# Side-chain swaps in a nanobody against a single-stranded DNA-binding protein

The target is the single-stranded DNA-binding protein of *Prevotella pallens*.

Target sequence: MNKVMLIGYVGKEPEVHYYDTDQCVASFPLATTERGYTLANGTKVPDHTDWHDIVLFKNLSKYAEKYIHKGDKLYVEGRVRYRNYDDKKGIRRQVTEIYVDSLEWLATSKKNEVSNVGTDDPLPMTDNIDNFK

Starting nanobody, numbered sequentially rather than by an antibody scheme: QVQLQESGGGVVGPGGSLRLACAFSGRTSGIQISAWFRQTPGEERDFVAAIFTLRGYTSYGDFVEGRFTITRDNAKNTVNLQMNFLKPEDTADYYCAAALRITDDGEYDYWGQGTQVTVSS

Predicted starting complex, target first:
């Protein structure tokens, strides 16, 4: 079994790369934070943030391109993958990526608001996700 | 755990209007997408419209051409499809669907039983 489950905040706008006519991959960093504490001897341990490389394909990549923004809080569920590549200096590098199978939007960090979804009707939008079903 | 029931289908002349409603019951918290699909005999289901919990974004199938509007009514716990300028090609069974998660294959977790829309001259 290879399973990863994360709840965290989107650190940057999703980056989308097309590699065929209608095939793309989306990626963004997701931040998870462990709260700090104080040891019995008075030493303070600070908060610790880990950054996860989130990778999305197919329907999920189109969803991320259109709807996911920096500061959104997500639950992501997927698999860990290790990918090797040679950098510009010819040095072999390994990256750890989370290939997402499903996600849930939980909130946005934009406070307040004030709801932009508090209207009776949905906002009229001109962008369209023709391939999203 | 979630049940969907469509209503509002019927027979209308070309250029007419109908308003479909999808009533949600059961544990409806956590829904990420609500959508309408349609199907004609012998064909696969076609995507009509979706409304997302995320910021209320909407998406429409190309054939809609601005004629349909999907909306959510939180007070009635319904998702509605206003259909205007109906054409004979819009004749189909209309199904609502809901998903708890966005997935890479775009699957929906819950489906209604369908409501027939017939556009005849």
């Amino acid at each position: 079994m290879n399973k990863v489950m994360l709840i965290g905040y989107v650190g940057k706008e999703p980056e989308v790369h097309y590699y065929d006519t209608d095939q793309c991959v989306a990626s963004f960093p997701l931040a998870t934070t462990e709260r700090g504490y104080t040891l019995a001897n008075g030493t303070k341990v600070p908060d610790h943030t880990d950054w996860h490389d989130i990778v999305l394909f197919k329907n999920l990549s189109k969803y991320a391109e259109k709807y996911i923004h920096k500061g959104d809080k997500l639950y992501v569920e997927g698999r860990v993958r290790y990918r090797n590549y040679d950098d510009k200096k010819g040095i072999r590098r390994q990256v750890t990526e989370i290939y997402v199978d499903s996600l849930e939007w939980l909130a946005t960090s934009k406070k307040n608001e004030v709801s932009n979804v508090g209207t009776d009707d949905p906002l009229p939008m001109t962008d369209n996700i023709d391939n999203f079903k | 755990q979630v049940q969907l029931q469509e209503s509002g289908g019927g027979v209308v002349g070309p250029g007419g209007s109908l308003r479909l409603a999808c009533a949600f019951s059961g544990r409806t918290s956590g829904i990420q997408i609500s959508a309408w699909f349609r199907q004609t005999p012998g064909e696969e289901r076609d995507f009509v419209a979706a409304i997302f919990t995320l910021r209320g974004y909407t998406s429409y199938g190309d054939f809609v051409e601005g004629r349909f509007t999907i909306t959510r009514d939180n007070a009635k716990n319904t998702v509605n499809l206003q259909m205007n300028f109906l054409k004979p090609e819009d004749t189909a069974d209309y199904y609502c669907a809901a998903a708890l998660r966005i997935t890479d294959d775009g699957e929906y977790d819950y489906w209604g039983q369908g409501t027939q829309v017939t556009v005849s001259s």

Nothing here is measured; all structures and outcomes are computed predictions.

## CDR3 and the target's F57–L60 stretch

Problem 1. Binder D104, in CDR3, rests against target K58 and L60 and forms backbone hydrogen bonds with N59 and the similarly charged D101. Classify the predicted effect of D104->I on binding as increased, decreased or unchanged.

Solution. Increased, so this design becomes the running best. Isoleucine keeps those contacts and adds packing against target F57 and D101. As the pose shifts, some contacts elsewhere are traded, and binder D105 gains a salt bridge to target K58. Replacing charge repulsion with nonpolar contact probably explains the gain.

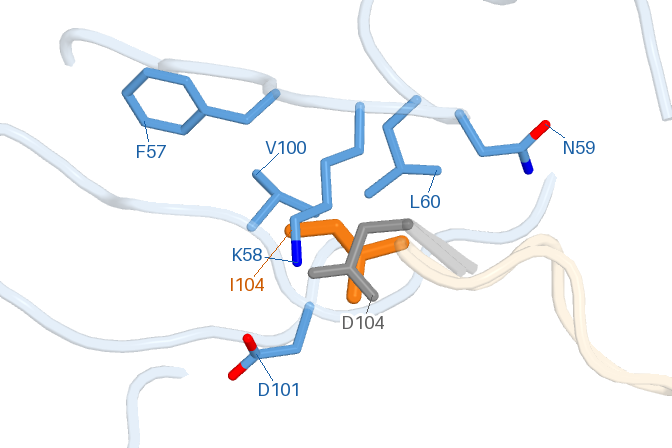
D104->I near target F57, K58, L60 and D101, with the old side chain gray, the new one orange and target residues blue. The close-ups each come from a single predicted structure, whose polar contacts are dashed; the discussion ignores those that don't recur across predictions.

## CDR2 around target Y67 and W105

Problem 2. Binder Y57, in CDR2, lies against target Y67 and V114. Relative to the running best, is Y57->Q predicted to bind more tightly or more loosely?

Solution. Neither; predicted affinity is about the same, and the swap is not kept. Glutamine still reaches target Y67 in a shifted pose but loses V114, suggesting that the ring is dispensable at this stage.

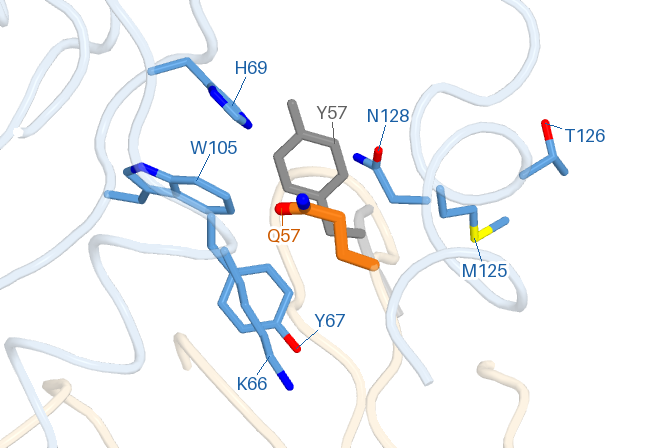
Y57->Q with target K66, Y67, H69 and W105.

Problem 3. Binder R55, in CDR2, hydrogen-bonds to the backbone of target Y67 and forms a salt bridge with D72. Is R55->K an upgrade?

Solution. Yes, a predicted upgrade, and it is carried forward. The pose adjusts, and lysine preserves both interactions while also lying against target W105. Its slimmer side chain may fit beside the indole ring while still supplying a positive charge.

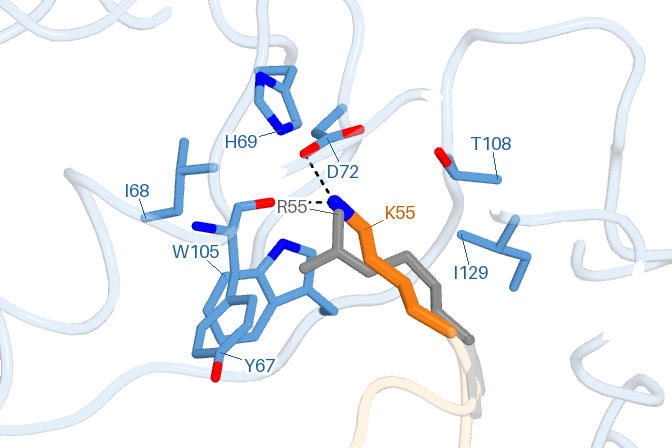
R55->K near target Y67, D72 and W105, with the old binder laid onto the new pose.

Problem 4. Binder K55 now engages target Y67, D72 and W105. Can you tell whether K55->Y improves or worsens predicted binding?

Solution. It worsens it greatly, so lysine stays. No reliable pose emerges from which to read new contacts. Tyrosine cannot form a salt bridge, and its rigid ring may fit poorly here.

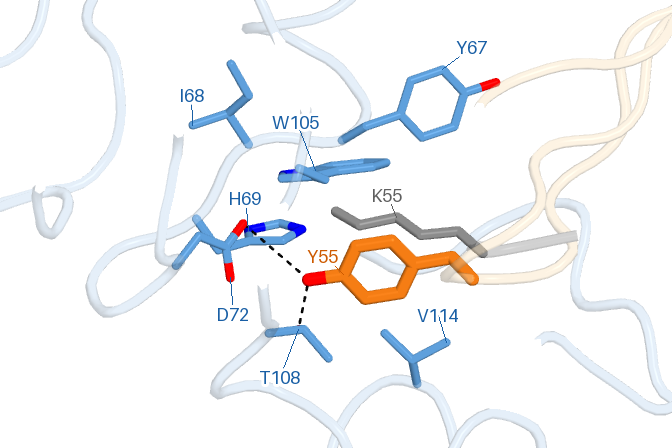
K55->Y among target Y67, H69, D72 and W105.

## The CDR3 and CDR2 surfaces

Problem 5. In the binder's CDR3, L100 only grazes target E104, while I104 contacts target F57, K58, L60 and D101 and pairs its backbone with N59 and D101. Is predicted binding increased, decreased or unchanged by L100->Y/I104->P?

Solution. Sharply decreased, and neither swap is kept. Binder Y100 remains peripheral, while P104 loses the packing on target F57 and the hydrogen bond to D101. Proline has no backbone NH to donate, which makes it the likelier cause, although the paired swaps cannot be separated.

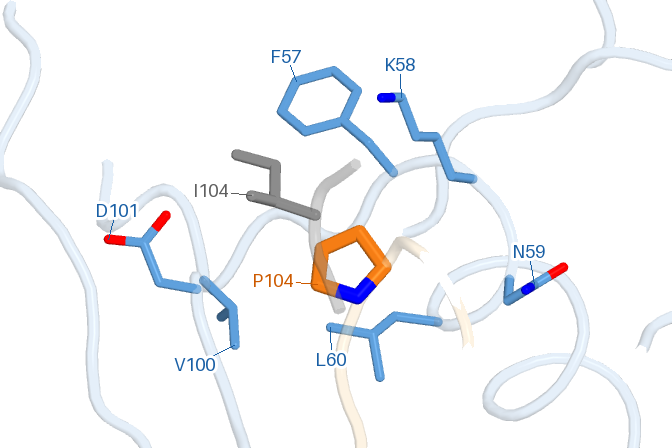
I104->P beside target F57, N59, L60 and D101.

Problem 6. Binder F52, in CDR2, sits against target Y63, Y67 and W105; binder A99, in CDR3, has no lasting target contact. Is F52->Q/A99->G expected to bind more tightly or more loosely than the running best?

Solution. More tightly, by prediction, and both swaps are kept. Binder Q52 retains only target W105, and G99 makes no steady contact. The nanobody repositions: its T58 gains a backbone hydrogen bond to target Y67 and its S59 engages target F132, while its K55 releases target Y67 and D72. The new seating may outweigh the lost aromatic packing, but neither swap can be credited alone.

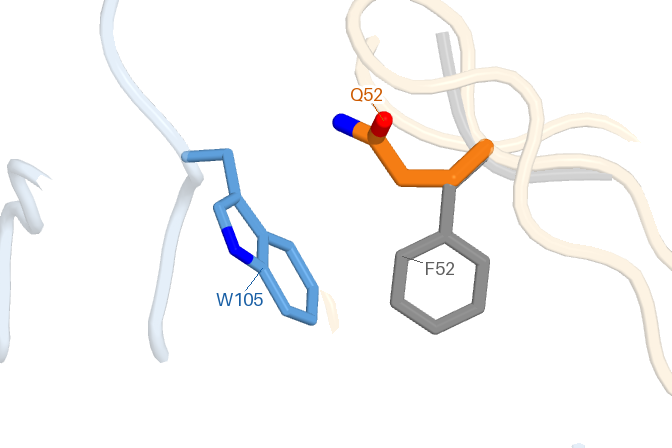
F52->Q beside target W105, with the old binder laid onto the new pose.

Problem 7. Binder I102, in CDR3, nestles among target L60, Y63, L103 and W105, pairing its backbone with L103. Is I102->F an upgrade?

Solution. No, a large predicted downgrade, so isoleucine stays. Phenylalanine keeps the backbone pairing but trades target L60 for F132. In the shifted pose, binder Q52, K55 and Y57 all leave target W105. The larger ring probably displaces CDR2 from that surface.

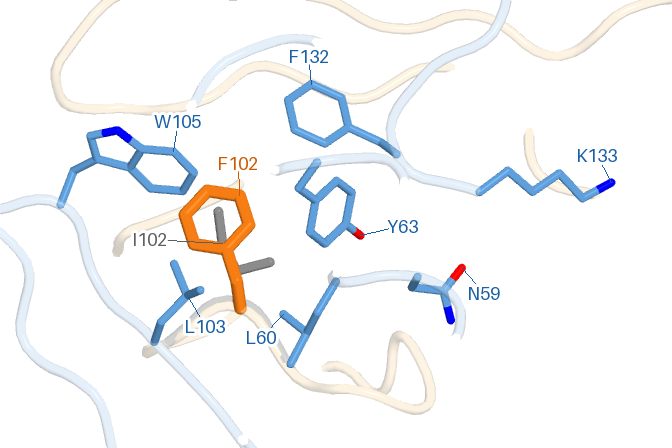
I102->F among target L60, Y63, L103, W105 and F132.

Problem 8. Binder K55 now leans on target W105 and forms a salt bridge with E113. Does restoring arginine, K55->R, improve or worsen predicted binding?

Solution. It worsens it considerably, and the swap is dropped. Arginine reaches target H69, D72 and N112 instead, and binder framework residues F37 and F47 lose packing on target K133 and F132, respectively. As earlier, lysine rests on target W105 where arginine does not, so shape seems to matter beyond charge.

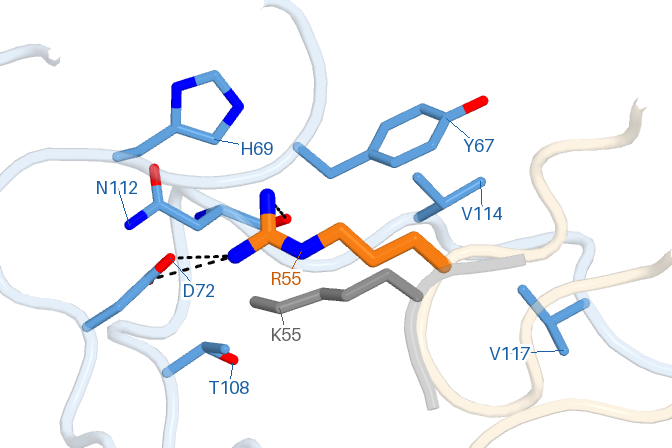
K55->R near target H69, D72 and N112.

## CDR3 and CDR1 along the target's strands

Problem 9. Binder R101, in CDR3, lies across target Y75, S102 and E104, with salt bridges to E77 and E104. Classify predicted binding after R101->I as increased, decreased or unchanged.

Solution. Greatly decreased; the running best stands. The complex cannot be modelled with confidence. A short, uncharged side chain presumably leaves the target's neighbouring glutamates without a partner.

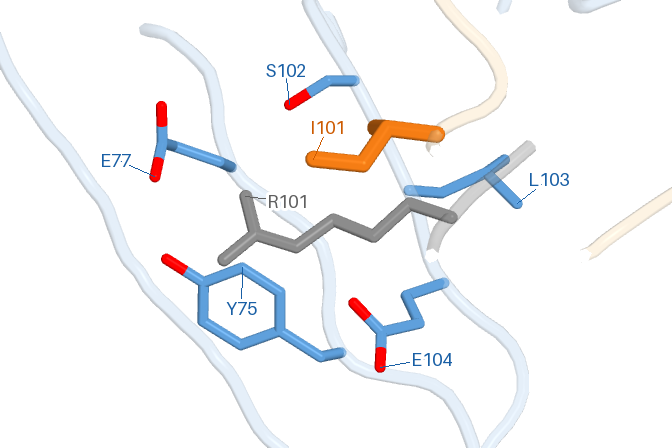
R101->I facing target Y75, E77 and E104.

Problem 10. Binder T103, in CDR3, makes a backbone hydrogen bond to target N59. Relative to the running best, is T103->R a tighter or a looser binder in the prediction?

Solution. It is predicted to be much looser and is set aside. That bond survives, but the pose moves and binder F47, S59 and Y60 lose contacts with the target's C-terminal tail, N131 to K133. The local contacts do not explain this shift.

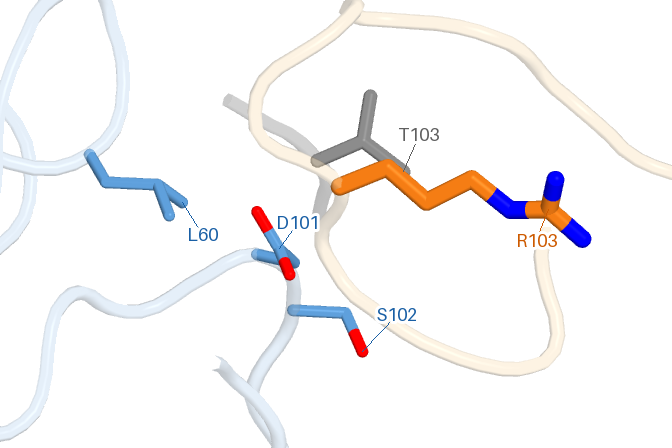
T103->R near target L60, D101 and S102.

Problem 11. Binder Q32, in CDR1, touches target E104. Is Q32->Y an upgrade?

Solution. No, a steep predicted downgrade, so glutamine remains. There is no trustworthy pose to inspect. A bulky ring might crowd target E104, which binder R101 also uses, but that is conjecture.

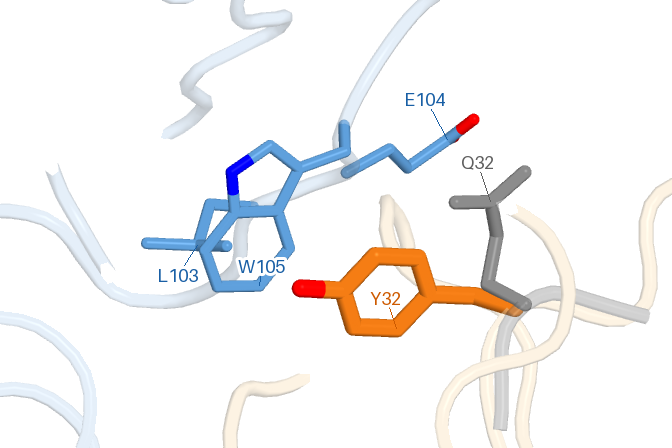
Q32->Y beside target L103, E104 and W105, with the variant laid onto the earlier design's pose.

## From the target's strands to its C-terminal tail

Problem 12. In CDR2, binder L54 covers target W105, L106 and A107, and binder Y57 meets target Y67 and W105. Can you tell whether L54->I/Y57->L improves or worsens predicted binding?

Solution. It worsens it markedly, and both swaps are discarded. Binder I54 reaches only target W105, while binder L57 exchanges target W105 for F132. The pose shifts, and binder F37 and F47 lose tail contacts. Poorer coverage around target W105 may be responsible, though each swap's share is unknown.

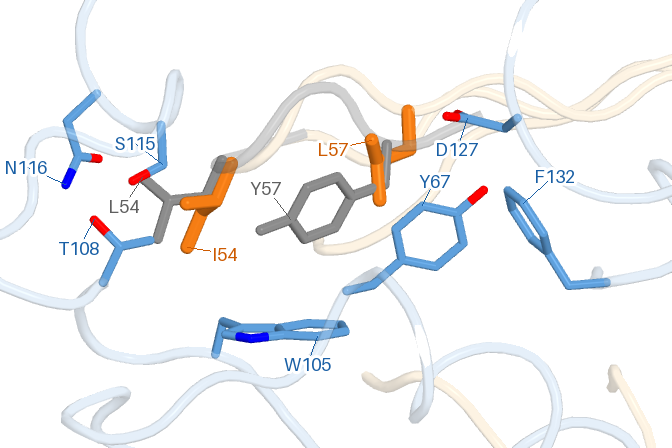
L54->I/Y57->L with target Y67, W105 and F132.

Problem 13. Binder R101 bridges target E77 and E104 while resting on Y75 and S102. Does R101->K leave predicted binding increased, decreased or unchanged?

Solution. Strongly decreased, so arginine is retained. Lysine touches target S102 and E104 but loses Y75 and the salt bridges, and the shifted binder sheds tail contacts. Since isoleucine also fares badly, the site probably needs arginine's reach and broad guanidinium group as well as its charge.

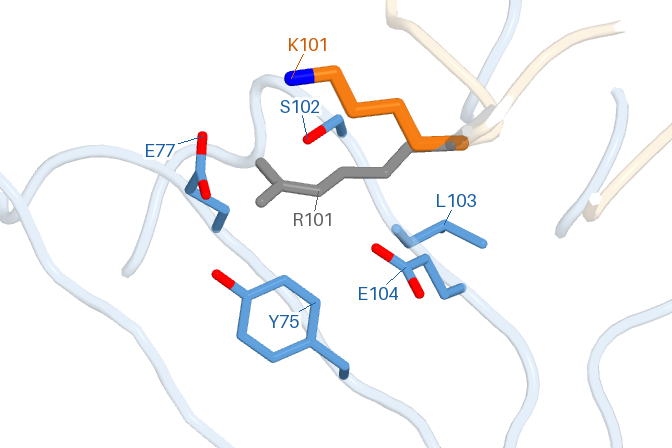
R101->K facing target Y75, E77, S102 and E104.

Problem 14. Binder Y108, in CDR3, just brushes target K133. Is Y108->R predicted to be a tighter or a looser binder than the running best?

Solution. Far looser, as modelled, and it is not adopted. Arginine gains a hydrogen bond to the backbone of target K133, but binder F47, Y57 and T58 lose contacts with target F132, W105 and Y67, respectively. The accompanying shift appears to cost more than the new bond provides.

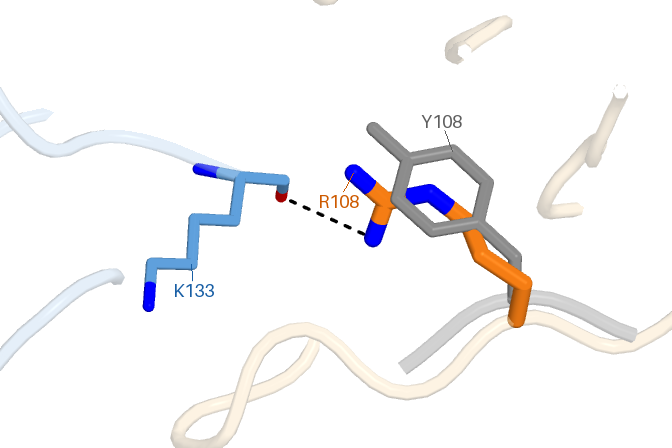
Y108->R beside target K133.

Problem 15. Binder L54 lies over target W105, L106 and A107. Is L54->E an upgrade?

Solution. No, a major predicted downgrade, so leucine stays. Glutamate touches only target A107, and binder F37, Y60 and D62 lose tail contacts as the pose moves. A carboxylate is costly to withdraw from water and probably suits this nonpolar patch poorly.

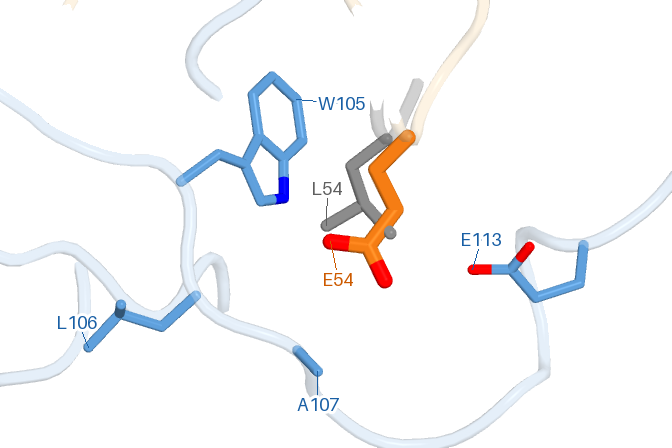
L54->E near target W105, L106, A107 and E113.

## The whole interface

The overall best is the design from Problem 6, carrying F52->Q/R55->K/A99->G/D104->I. It is predicted to bind far better than the starting nanobody, and its interface is modelled with confidence.

Final sequence: QVQLQESGGGVVGPGGSLRLACAFSGRTSGIQISAWFRQTPGEERDFVAAIQTLKGYTSYGDFVEGRFTITRDNAKNTVNLQMNFLKPEDTADYYCAAGLRITIDGEYDYWGQGTQVTVSS

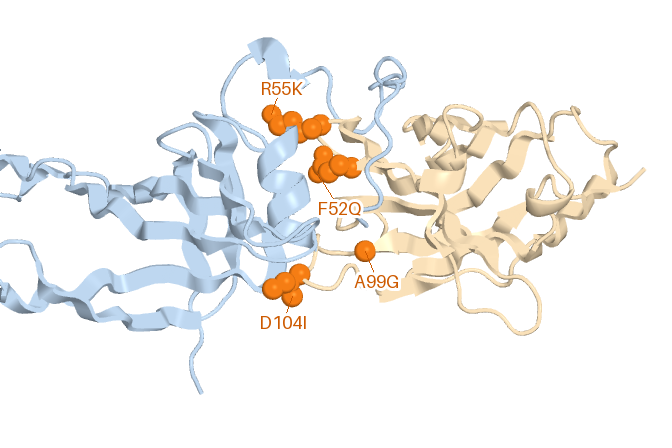
The final complex, with the target pale blue, the binder pale orange and side chains that differ from the start as orange spheres.

The predictions favor a CDR3 that pairs its backbone with target N59, D101 and L103. On the binder, they favor arginine at 101 for the target's E77 and E104, isoleucine at 102 for the hydrophobic cluster around target L60, and isoleucine over aspartate at 104, beside target D101.

In CDR2, they favor leucine at 54 and lysine at 55 against target W105, which binder Q52 and Y57 also touch. Support for Q52 comes only together with G99, and position 57 tolerates glutamine in an earlier pose. Binder F37, F47, S59, Y60 and D62 hold the target's tail, and many poorer designs lose some of these contacts, although none of those positions is tested directly.

The predictions argue against aromatic replacements at binder 32, 55 and 102, an acid at 54, arginine at 55, 103 or 108, and probably proline at 104. Even a swap that preserves charge needs care: the modelled interface prefers lysine at binder 55 but arginine at 101.